The target was a response regulator transcription factor from unclassified Treponema.

Target sequence: MKKIIIAVCDDFTKEIITHCAKAAMPSLQIVDGSNDTDIIYHLKSAEDDIVIFDKYFLSYVLRFKMTALRVYNNRLRIIFVEQGDCSRFFGLRVYDLKADGFICNIRNKKEFVNKLRNIFSGEKIFPEEVLDSLDSNGHLRFRKYCSEITEMELEIGMYLGEGKSIKQISGLVSASEGAVGIHISRLKKKIGFESMKDFSVLNKQLEKINLRSWSC

Starting nanobody, numbered sequentially along the chain: QVQLQESGGGSVQAGGSLTLSCAASGYTSGILAMGWFRQAPGKENEGVAAIYFKGDITTYADSVKGRFTISRDNAKDTVYLRMNSLKPEDTAIYYCASLSLTRSGKSLNLYWGQGTQVTVSS

All structures were computed, so every effect on binding is a prediction rather than a measurement.

## Mutant 1

With Y52L+K106R+S107I+L110Y applied, binding to the target was predicted to be greatly reduced. In the starting design, binder Tyr52 in CDR2 lay against target Phe64, Thr67, Ala68 and Val71, a mostly nonpolar helix face. Leucine may cover this surface less well than an aromatic ring, although the mutant could not be placed reliably. The starting design was kept.

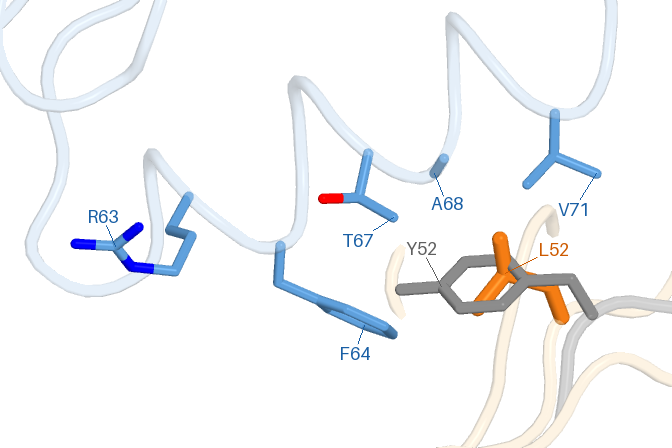
Y52L is shown near target Phe64, Thr67, Ala68 and Val71, with the old side chain gray, the new one orange and target residues blue. In every panel, a dashed line is a polar contact in that particular model; some don't hold up in repeat predictions, and the text doesn't count them.

## Mutant 2

The Y52S+I57R+S107I mutation severely compromised predicted affinity and was discarded. Binder Tyr52 and Ile57 had both contacted target Val71. A small serine and a charged arginine would plausibly leave that hydrophobic side chain poorly covered, but no dependable complex emerged to confirm this.

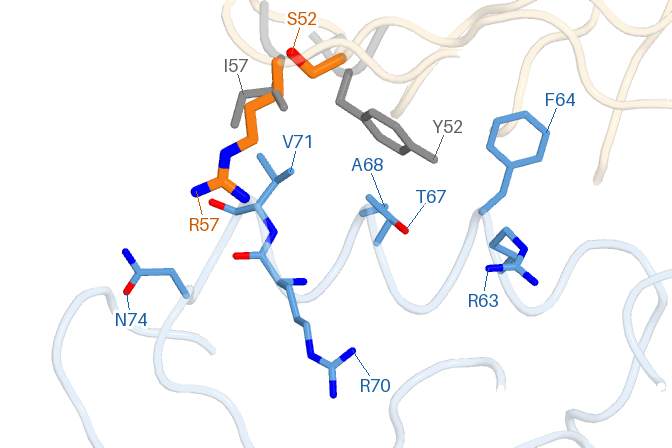
Y52S+I57R is overlaid on the earlier pose, near target Phe64, Thr67 and Val71.

## Mutant 3

Put simply, L32F+Y52R+I57E+G105Q was predicted to make the binder stick far less tightly. The changes put charges at both binder positions 52 and 57, beside target Val71, and replaced binder Gly105, whose backbone had hydrogen-bonded to target Thr37. The new contacts were uncertain, and no change was retained.

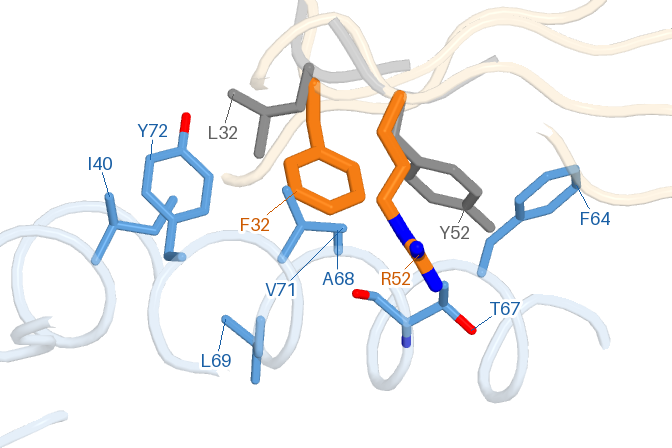
Y52R+L32F is overlaid on the earlier pose, near target Phe64, Val71 and Tyr72.

## Mutant 4

With L32V+Y52D+K54S+L110E applied, modelled binding fell sharply, and the mutant was dropped. Binder Leu110 in CDR3 had rested on target Tyr60, Val61 and Phe64. Carboxylates are costly to bury against nonpolar groups, which may have disfavored binder Asp52 and Glu110, although their placement was unresolved.

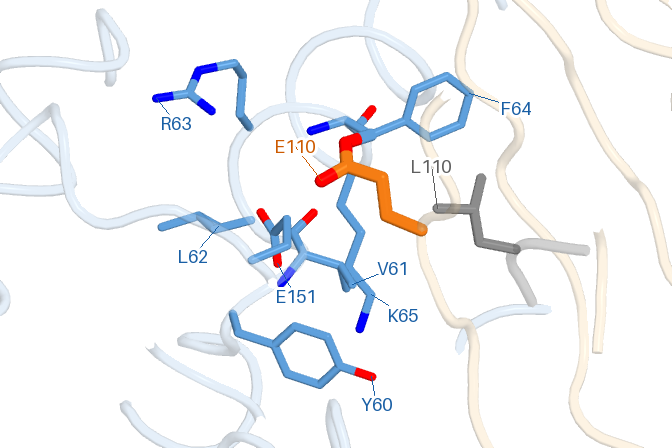
L110E is shown near target Tyr60, Val61 and Phe64.

## Mutant 5

The Y52R+K54R+L108M mutation greatly weakened computed affinity and was not kept. The changes at binder positions 54 and 108 were chemically mild, so exchanging the Tyr52 ring for a flexible cation was a plausible cause. It was not tested alone, however, and the binder's orientation was uncertain.

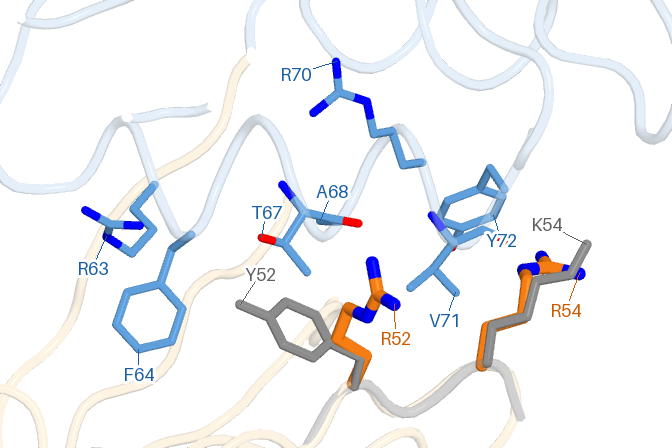
Y52R+K54R is overlaid on the earlier pose, near target Phe64, Val71 and Tyr72.

## Mutant 6

In short, K54S+K106R+S107V+L108V was expected to loosen the binder's hold considerably. Binder Lys54 had contacted target Val71 and Tyr72, while binder Leu108 had lain against target Asp36. Shortening both side chains may have cost packing even with Tyr52 intact. The mutant gave no reliable complex and was set aside.

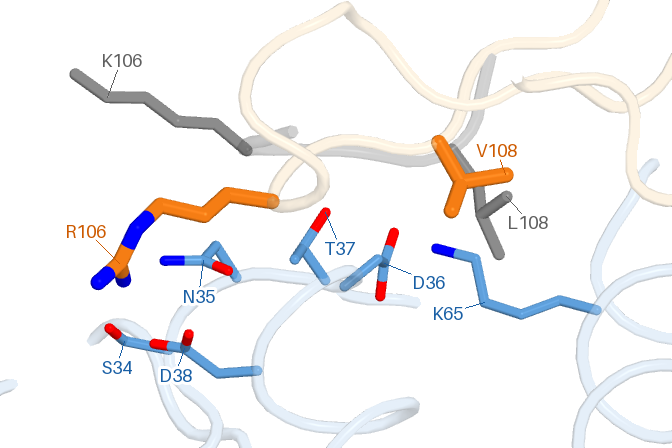
K106R+L108V is overlaid on the earlier pose, near target Asn35, Asp36 and Thr37.

## Mutant 7

With L32S+G105S+S107K+L110S applied, predicted binding was much reduced. Binder Leu32 in CDR1 had touched target Tyr72, and binder Leu110 the patch around target Val61. Serines offered less nonpolar surface at both sites, but without a credible pose the loss could not be assigned to either. The changes were discarded.

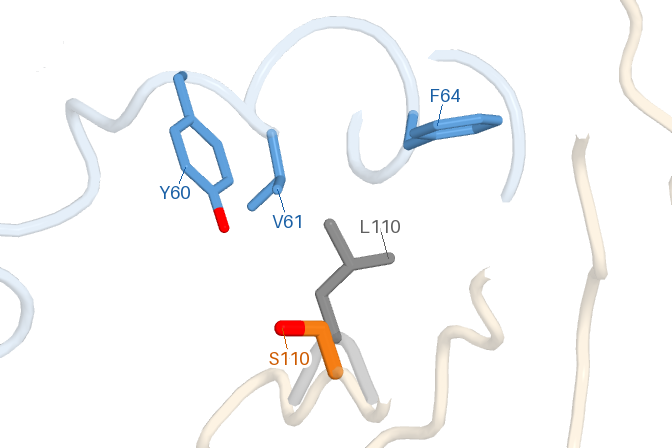
L110S is overlaid on the earlier pose, near target Tyr60, Val61 and Phe64.

## Mutant 8

The L32R+K106G+S107H+L110G mutation strongly impaired modelled affinity and was rejected. Binder Lys106 had contacted target Asn35 and shared a backbone hydrogen bond with target Asp36. Two new glycines may have made CDR3 too flexible, though the mutant's contacts could not be established.

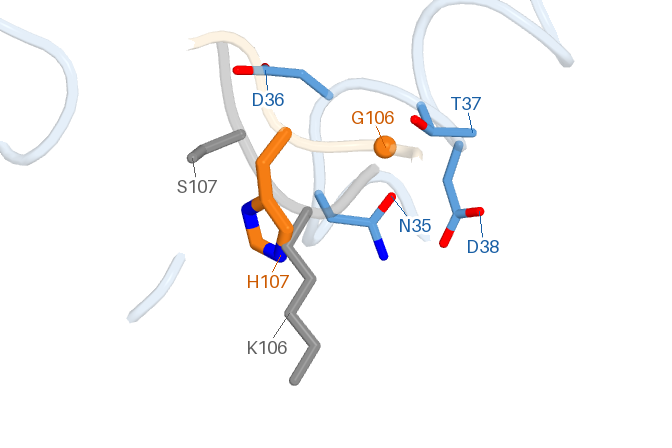
S107H+K106G is overlaid on the earlier pose, near target Asn35, Asp36 and Thr37.

## Mutant 9

Put simply, L32F+Y52L+I57P+L108I made the binder stick far less tightly in the prediction. Besides removing the binder's Tyr52 ring, it replaced Ile57 with proline, which restricts the backbone and could have distorted CDR2 beside target Val71. No clear binding mode was found, and the mutant was dropped.

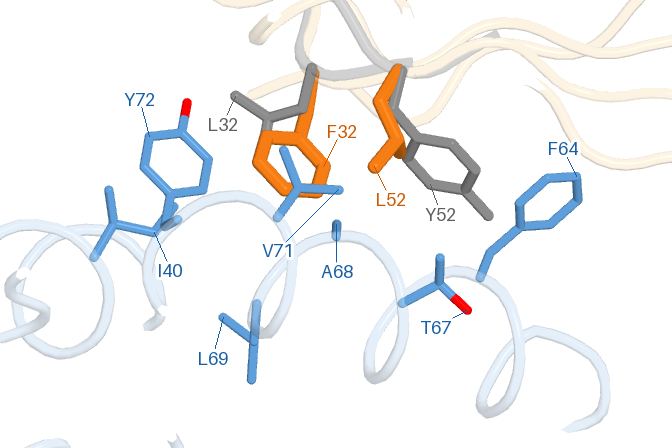
Y52L+L32F is overlaid on the earlier pose, near target Phe64, Ala68 and Tyr72.

## Mutant 10

With Y52L+I57E+L99Y+S107R applied, binding was expected to be far weaker. Binder Leu99 had sat against target Phe64 and Lys65, so this change and the two in CDR2 all affected the same helix. Its coverage probably suffered, although the new geometry was undetermined. Nothing was carried forward.

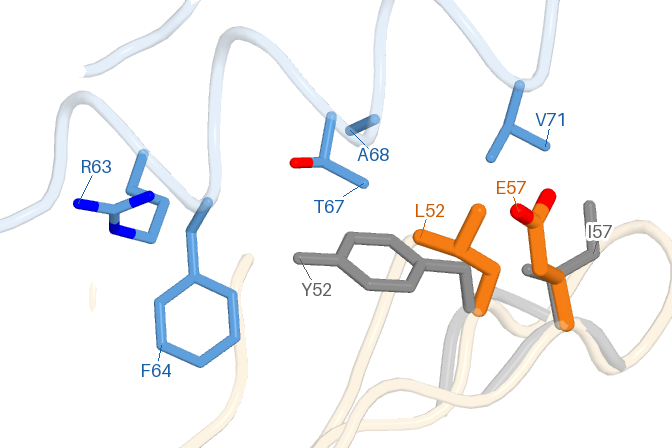
Y52L+I57E is overlaid on the earlier pose, near target Phe64, Thr67 and Val71.

## Mutant 11

The L32W+L99F+L101I+L108V mutation severely compromised computed affinity and was not retained. The four binder leucines had contacted target Tyr72, Phe64, Lys65 and Asp36. All replacements were hydrophobic, suggesting a problem of shape rather than polarity, but no trustworthy model was available to locate it.

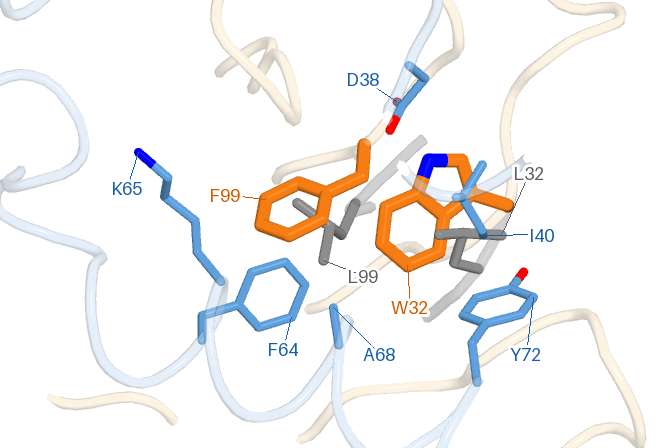
L32W+L99F is shown near target Phe64, Lys65 and Tyr72.

## Mutant 12

In brief, L32Y+A50T+Y52E+L101S was predicted to make the binder hold much more weakly. Binder Ala50 and Tyr52 had both met target Phe64. A branched threonine might crowd that ring, and glutamate would suit it poorly. The mutant lacked a well-defined pose and was discarded.

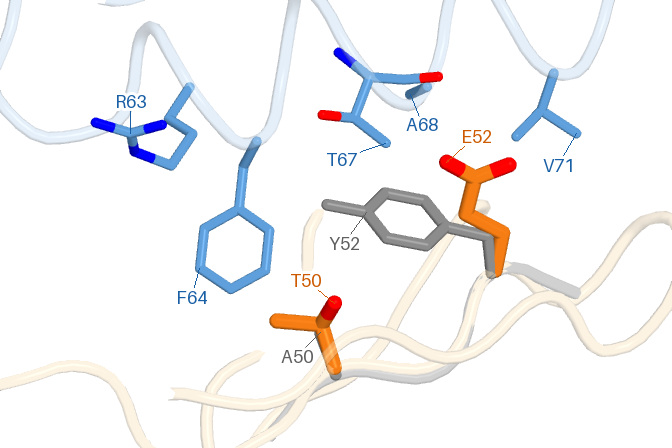
Y52E+A50T is overlaid on the earlier pose, near target Phe64, Thr67 and Ala68.

## Mutant 13

With L32Y+L99D+S107Y+L108M applied, modelled binding was greatly reduced. Aspartate at binder position 99 might have paired with target Lys65, but would also have brought charge beside target Phe64. The model was too uncertain to show either. The starting design remained the best design so far.

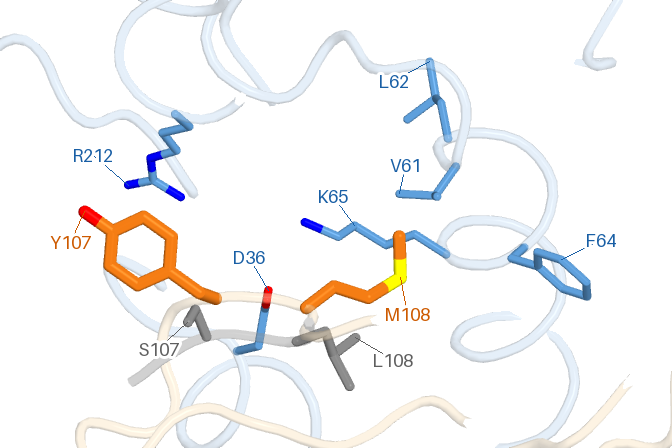
L108M+S107Y is overlaid on the earlier pose, near target Asp36, Val61 and Lys65.

## Mutant 14

The L32V+K106Y+L108F+L110T mutation greatly boosted predicted affinity, giving a new best design so far. The pose shifted. Whereas binder Lys106 had met target Asn35 and Asp36, Tyr106 lay against target Ile5, Ala7, Asp32, Gly33 and Ile39, and both touched and hydrogen-bonded to target His42. Binder position 108 left target Asp36, its new phenylalanine settling among target Phe57, Lys65, Ala68 and Leu69.

Other contacts diminished. Binder Val32 only grazed target Tyr72, binder Thr110 retained only target Val61, and binder Gly105 lost its hydrogen bonding to target Thr37. Nonpolar packing by the two new rings probably outweighed these losses, although no change was tested alone.

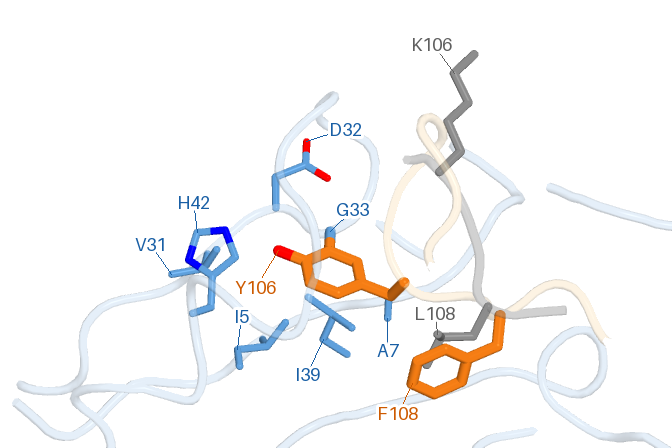
K106Y+L108F is shown near target Ile5, Ala7, Ile39 and His42, with the old binder overlaid on the new pose.

## Mutant 15

Put simply, adding L99F+L101I+G105I to mutant 14 was predicted to make the binder stick more tightly, and the changes were kept. Binder Phe99 preserved the leucine's contacts with target Phe64 and Lys65 and also reached Phe57 and Ala68. Binder Ile101 met target Ile39 and Ile40, where leucine had met Asp38 and Ile40, while binder Ile105 only brushed target Ser34 and Asn35.

The pose shifted again. Binder Val32 closed on target Tyr72, and binder Arg103 formed a salt bridge with target Asp38. Binder Tyr106 moved to target Ser215 and Cys216, and binder Phe108 now lay among target Ala7, Ile39, Phe53, Phe57 and Trp214. Broader hydrophobic packing plausibly explained the gain. L99F and L101I had also appeared in mutant 11, so their value may depend on the surrounding residues.

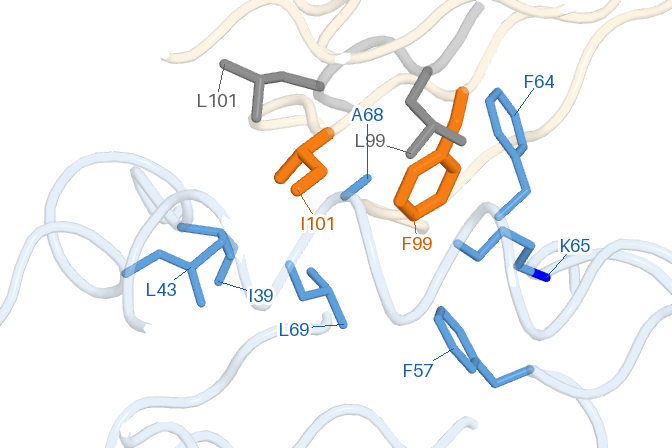
L99F+L101I is shown near target Ile39, Phe57, Phe64 and Ala68.

## Final design and target preferences

The best design overall was mutant 15, which carried L32V+L99F+L101I+G105I+K106Y+L108F+L110T and was predicted to bind far better than the starting design.

Final sequence: QVQLQESGGGSVQAGGSLTLSCAASGYTSGIVAMGWFRQAPGKENEGVAAIYFKGDITTYADSVKGRFTISRDNAKDTVYLRMNSLKPEDTAIYYCASFSITRSIYSFNTYWGQGTQVTVSS

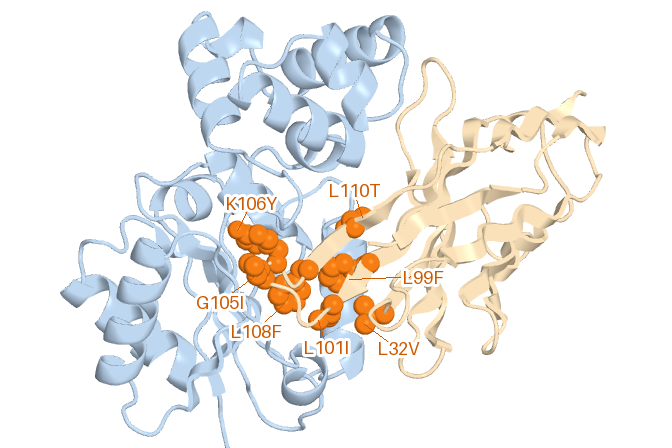
The final complex is shown with the target pale blue, the binder pale orange and side chains that differ from the start as orange spheres.

The predictions favored a largely hydrophobic interface built around aromatic side chains. Binder Tyr52 and Phe99 covered the target helix around Phe64 and Ala68, supported by small Ala50, nonpolar Val32 and Ile57, and the long side chain of Lys54. Binder Phe108 occupied the nonpolar cluster around target Phe57, and aliphatic Ile101 matched target Ile39 and Ile40. The binder's framework contributed Phe37 and Trp112 near target Val61. Tyrosine at binder position 106 featured in both improved designs, though its partners varied with the pose.

Charge appeared best placed opposite a complementary partner, as with binder Arg103 and target Asp38, or binder Glu44 and target Lys190. The predictions argued against charged residues at binder positions 52, 57 and 99, and every mutant lacking Tyr52 fared far worse. By contrast, binder Leu32, Leu110 and the original backbone hydrogen bonds to target Asp36 and Thr37 were replaceable alongside new aromatic packing. Because every mutant combined several changes, these preferences for individual positions remain inferences.